# Side-chain swaps in a minibinder against an Fe2+/Zn2+ uptake regulation protein

The site on this Lachnospiraceae Fe2+/Zn2+ uptake regulation protein posed a problem of mixed chemistry. Arginines, lysines and glutamates lay among aromatic and sulfur-containing side chains, so a binder had to cover nonpolar surface while accommodating charges of both signs.

Target sequence: MSQEQVLKLLQDNGKRITQQRKILVDVILNGQWECCKEIYYEAAKRDLSIGMATVYRMMTTLEEIGVIERRCVFCIKENRDCIPK

Starting binder, 94 residues: SKKEQRLRMKKIDKALMELLEIGSPLVKKKLKEKGFVSEKDREKILREIMKKVEKKLKKLDLSKEEKKEVKDIFVEVIREEIEEQVEIFKAENQ

Every structure and every effect on binding described here was computed rather than measured. The binder met the target with helices 1 and 3. Each mutant was made from, and compared with, the working design, meaning the best one up to that point.

## E76V and E84I

For E76V with E84I, the predicted binding call was much weaker than for the starting design. On helix 3, binder E76 had only grazed target A53, whereas binder E84 had formed salt bridges with target K15, R21 and R57. The mutant could not be placed reliably. Removing a carboxylate from that basic cluster seemed the likelier cause, although the two swaps were not separated. Neither was kept.

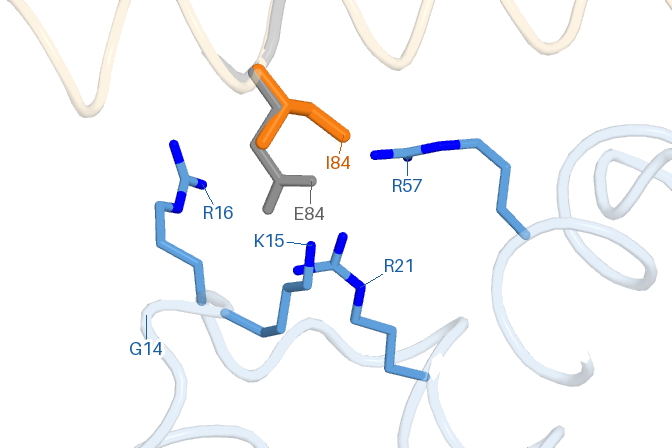
E84I laid onto the earlier design's pose, with the old side chain gray, the new one orange and target residues, including K15, R21 and R57, blue. In every panel, a dashed line is a polar contact in that particular model; a bond that most other predictions lack is treated as absent in the text.

## E81R

The computed result for E81R was weaker binding. This helix 3 position traded its salt bridge with target R57 for one with target E64, and binder E84 lost its bridge to target R21. The new pair apparently did not make up for putting a positive charge beside the basic cluster, so E81 stayed.

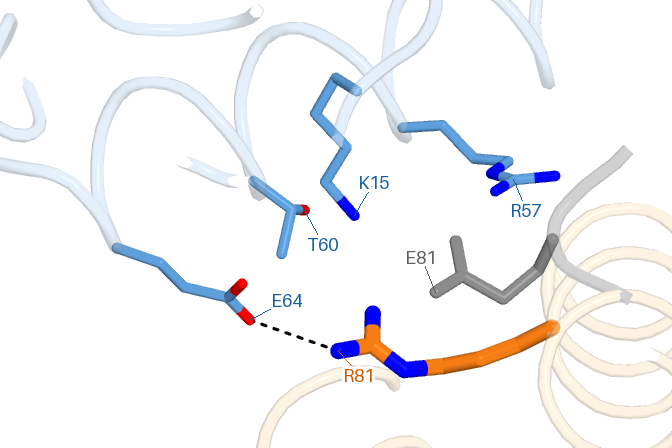
E81R with target K15, R57, T60 and E64.

## M17Y and E84W

Given M17Y and E84W, predicted binding dropped sharply. Binder M17, on helix 1, had rested against target T60 and R70, while binder E84 had engaged the basic cluster. No dependable pose emerged with the two aromatics. Added bulk, lost charge or both could have been responsible, and the pair was discarded.

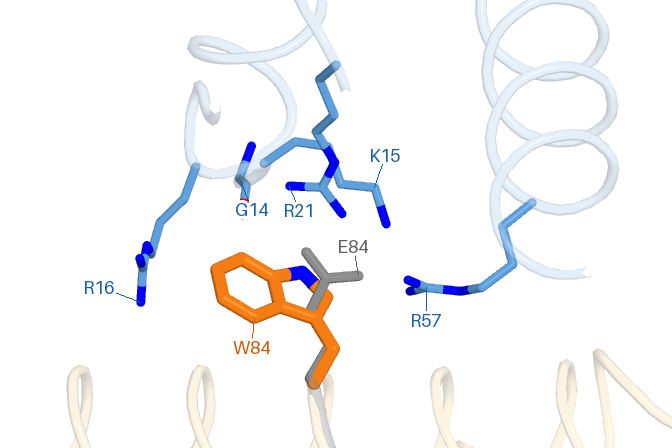
E84W laid onto the earlier design's pose, with target K15, R16, R21 and R57.

## I12L and E84D

With I12L and E84D, the modelled interaction suffered. Binder position 12, on helix 1, just brushed target Y56 with either side chain. Binder D84 kept the salt bridge to target R57 but lost those to K15 and R21, and binder M17 came off target T60. Aspartate is one methylene shorter than glutamate, so reach may have mattered as well as charge, though I12L could have contributed. Both swaps were dropped.

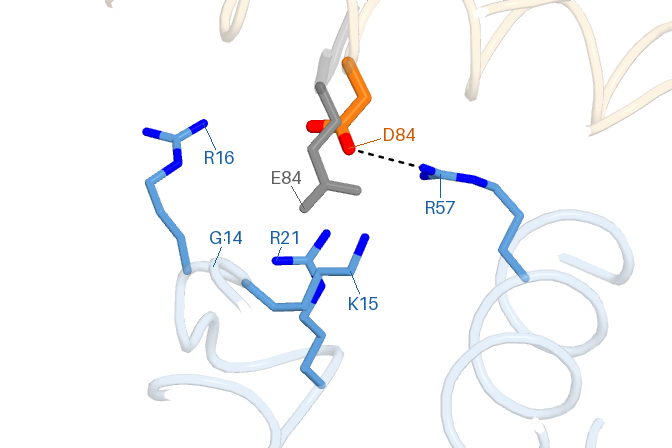
E84D with target K15, R16, R21 and R57.

## D13N

According to the model, D13N greatly decreased binding. On helix 1, binder D13 had nestled against target C35, C36 and Y56, hydrogen bonding to the C36 backbone and to Y56. The mutant had no trustworthy pose. Asparagine is nearly the same size but is neutral and replaces an acceptor oxygen with a donor group, which suggested that this spot needed the carboxylate itself. D13 was retained.

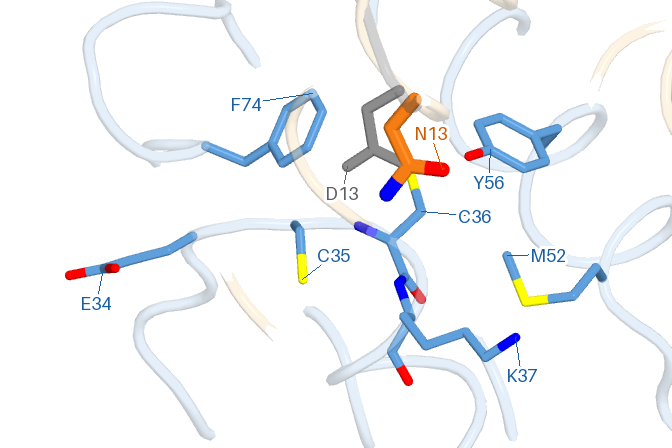
D13N laid onto the earlier design's pose, with target C35, C36 and Y56.

## E21K

For E21K, the predicted call was improved binding. Binder E21, on helix 1, had formed a salt bridge with target R70, whereas the lysine only skimmed target E63. Elsewhere, binder K10 gained a hydrogen bond to the backbone of target C72, and binder M17 moved from target T60 onto M59 and F74.

The gain may have come from a positive charge near target E63 and E64, together with a more hydrophobic seat for the methionine. This mutant became the working design.

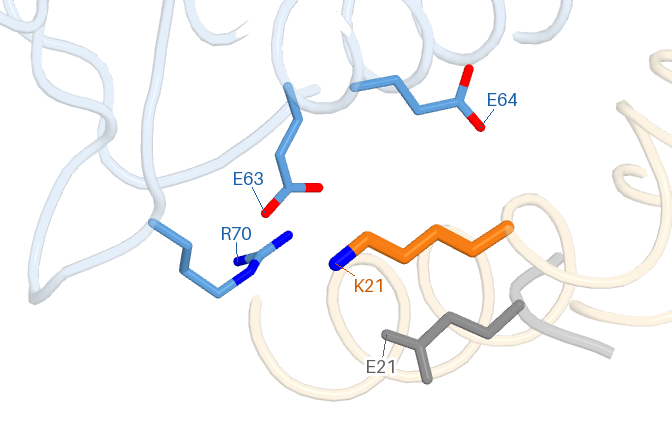
E21K with target E63, E64 and R70.

## E76V

Computed for E76V alone, binding was weaker. In the working design, binder E76 lay against target A53, which the shorter, branched valine hardly reached. Binder M17 picked up a contact with target E63. Making a surface glutamate nonpolar may have been unfavorable, but the contacts did not settle the cause. The swap was not kept.

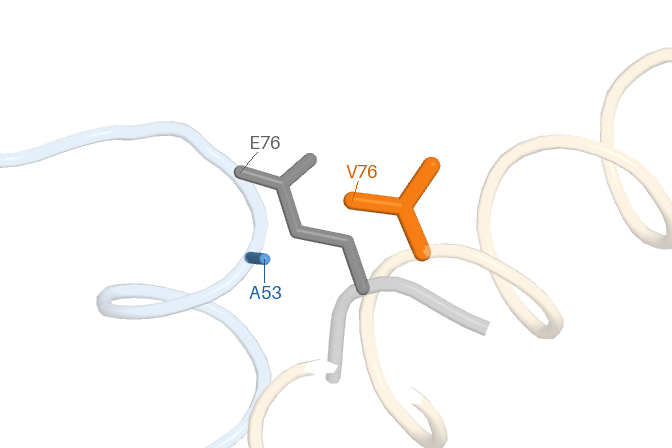
E76V with target A53.

## K14Y

Given K14Y, predicted binding stayed about level. On helix 1, binder K14 had scarcely met target R70, whereas the tyrosine leaned on it. Binder E18 also gained a salt bridge with that arginine, and binder M17 reached target E63. Aromatic rings often pair well with arginine, but the added contacts brought no clear advantage, and the working design was unchanged.

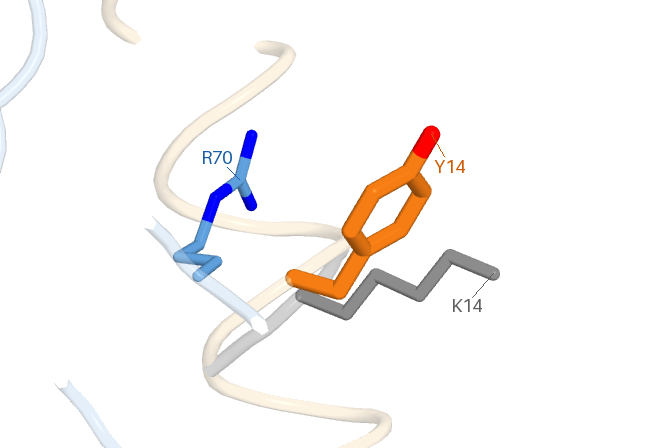
K14Y with target R70.

## K21N

The modelled interaction suffered in the K21N mutant. Lysine and asparagine both made only glancing contact with target E63, so the contacts did not explain the difference. Electrostatic attraction acts without close packing, and a neutral amide would have given up any pull toward target E63 and E64. The binder kept K21.

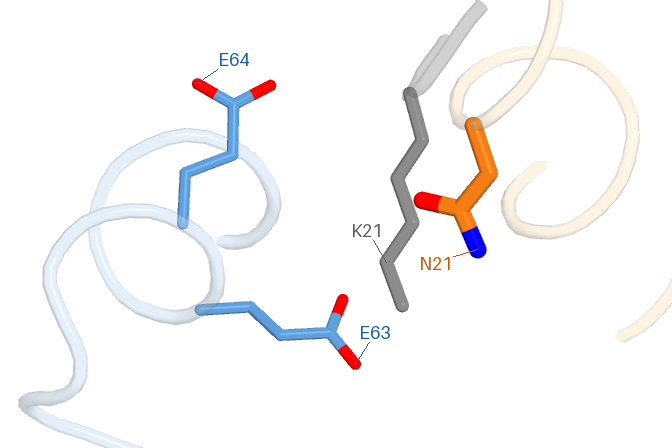
K21N with target E63 and E64.

## K14A and V77A

According to the model, K14A with V77A greatly increased binding. Both alanines kept their predecessors' partners: binder A14 remained at the fringe of target R70, and binder A77, on helix 3, sat against target A53 and R57. Binder M17 gained contact with target E63, and binder E18 formed a salt bridge with target R70 while approaching the like-charged target E63. Salt bridges from binder K10 to target E34 and from binder E81 to target K15 were lost.

Smaller side chains may have let the helices settle more comfortably on the target, but neither swap could be credited alone. Both joined E21K in the working design.

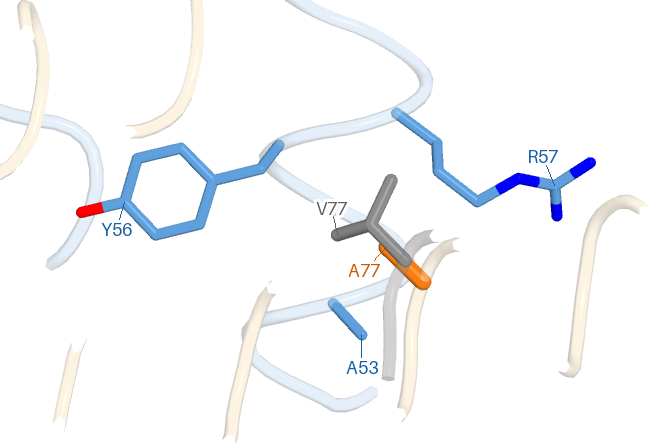
V77A with target A53, Y56 and R57.

## E84W

For E84W alone, the predicted call was weakened binding. Binder E84 had been bridging target R21 and R57, and the tryptophan lay against target R16 instead. Aromatic packing seemed a poor substitute for charge pairing, in line with every earlier mutant that had altered this position. The glutamate stayed.

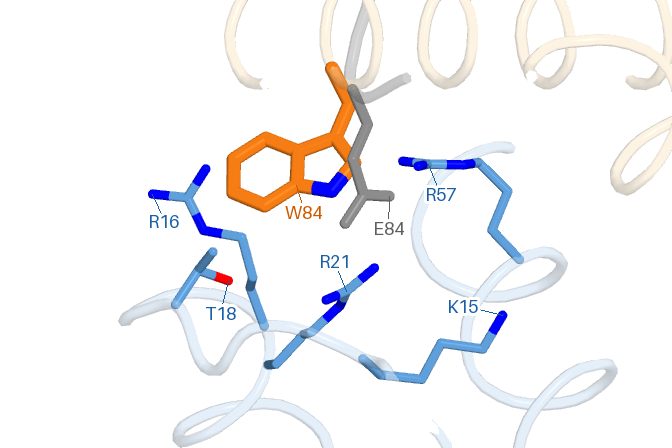
E84W with target K15, R16, R21 and R57.

## A77Q and E80M

The computed result for A77Q with E80M was far weaker binding. Binder A77 had fitted against target A53 and R57. One turn along helix 3, binder E80 had hydrogen bonded to target T54 and lain along target R57 in a salt bridge. The mutant's placement was uncertain. Glutamine may have crowded a tight spot, and methionine could not replace the carboxylate, but their shares of the loss were unknown. Neither was carried forward.

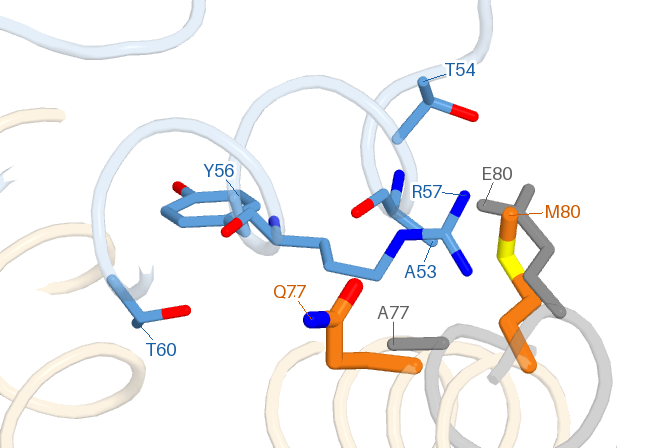
A77Q and E80M with target A53, T54, Y56 and R57.

## K21R

Given K21R, expected binding held roughly steady. By now binder K21 formed a salt bridge with target E63 and touched target E64, while lying near the like-charged target R70. Arginine only brushed target T60 and E64. Binder K10 lost its hydrogen bond to target C72 and binder M17 left target F74, but binder E18 was relieved of its closeness to target E63.

Taken with the glutamate and asparagine versions, this suggested that positive charge mattered more here than any particular contact. The working design kept lysine.

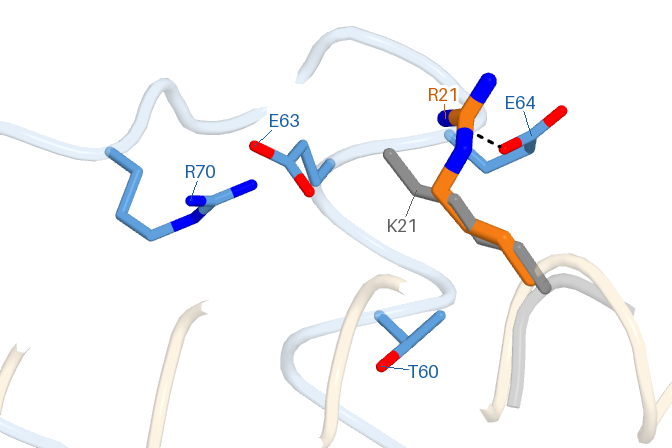
K21R with target T60, E63, E64 and R70.

## E76D

The modelled interaction was essentially unaffected by E76D. The shorter side chain largely withdrew from target A53, while binder E80 gained contact there. Valine had lost the same packing and fared worse in an earlier design, so charge or polarity may have counted for more than touching A53. The swap was not adopted.

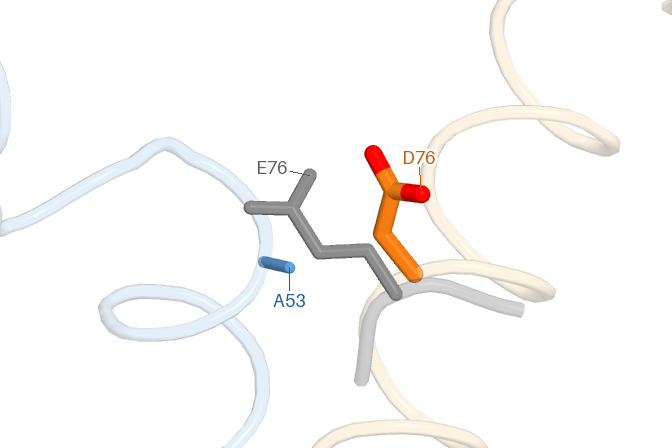
E76D with target A53.

## M9Q

According to the model, M9Q left binding about the same. On helix 1, glutamine preserved the methionine's contacts with target C35 and K37 and added a hydrogen bond to target Y56. Binder E81 regained its bridge to target K15, and binder E18 no longer sat close to target E63. Against that, binder K10 lost its bond to target C72 and binder M17 lost target F74. Gains and losses plausibly cancelled, and M9 was kept.

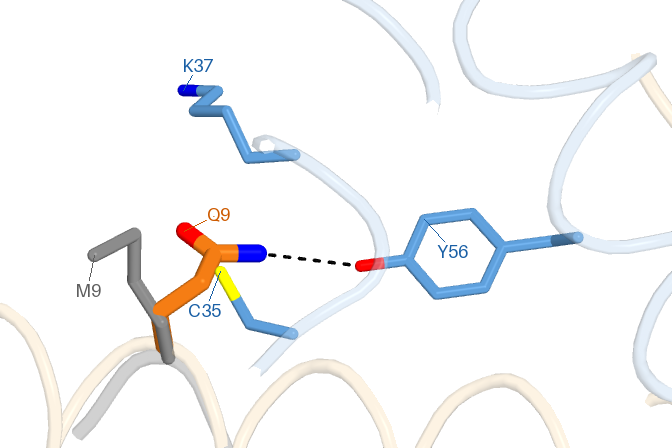
M9Q with target C35, K37 and Y56.

## D13V

For D13V, the predicted call was greatly weakened binding. Valine's side chain could not reproduce the hydrogen bonds from binder D13 to target Y56 and the target C36 backbone, and no reliable pose was found. A polar and a nonpolar replacement had now both done badly, strengthening the case for a carboxylate. The swap was rejected.

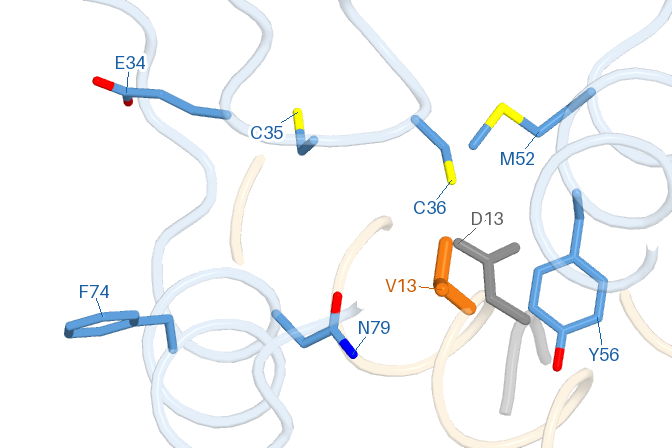
D13V with target C35, C36 and Y56.

## The resulting design and the target's preferences

The best design carried K14A, E21K and V77A. It was predicted to bind far better than the start, with a confidently modelled interface.

Final sequence: SKKEQRLRMKKIDAALMELLKIGSPLVKKKLKEKGFVSEKDREKILREIMKKVEKKLKKLDLSKEEKKEVKDIFVEAIREEIEEQVEIFKAENQ

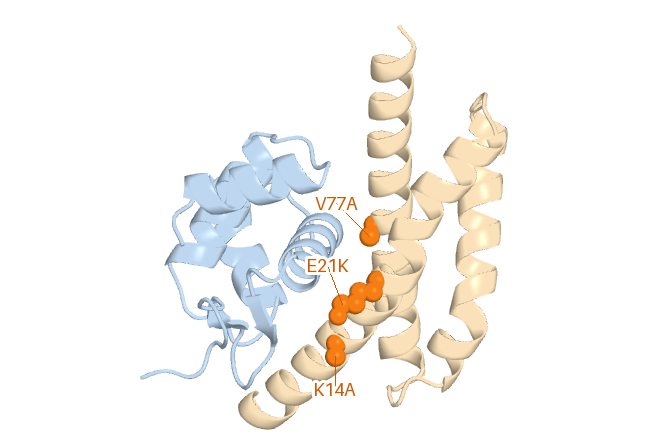
The whole final complex, with the target pale blue, the binder pale orange and the side chains changed by K14A, E21K and V77A as orange spheres.

On helix 1, the predictions favored aspartate at binder position 13, hydrogen bonded to target Y56 and the C36 backbone, and lysine or arginine at position 21, near target E63 and E64. Binder M17 rested on target M59, E63 and F74, although it was never swapped alone. Binder position 9 accepted methionine or glutamine, and position 14 appeared permissive. Binder L16 and L20, with I73 from helix 3, covered target Y56, and binder R6 paired with target E34 and E38, but these four went untested.

On helix 3, the predictions favored glutamates at binder positions 80, 81 and 84, facing target R57 and its basic neighbors, with single swaps supporting the last two. Either acid served at position 76. Alanine was favored at position 77, against target A53 and R57, at least in combination with K14A.

The predictions argued against neutral residues at binder positions 13 and 21, an acid at 21, bulk at 77, and positive or hydrophobic replacements along the acidic face of helix 3.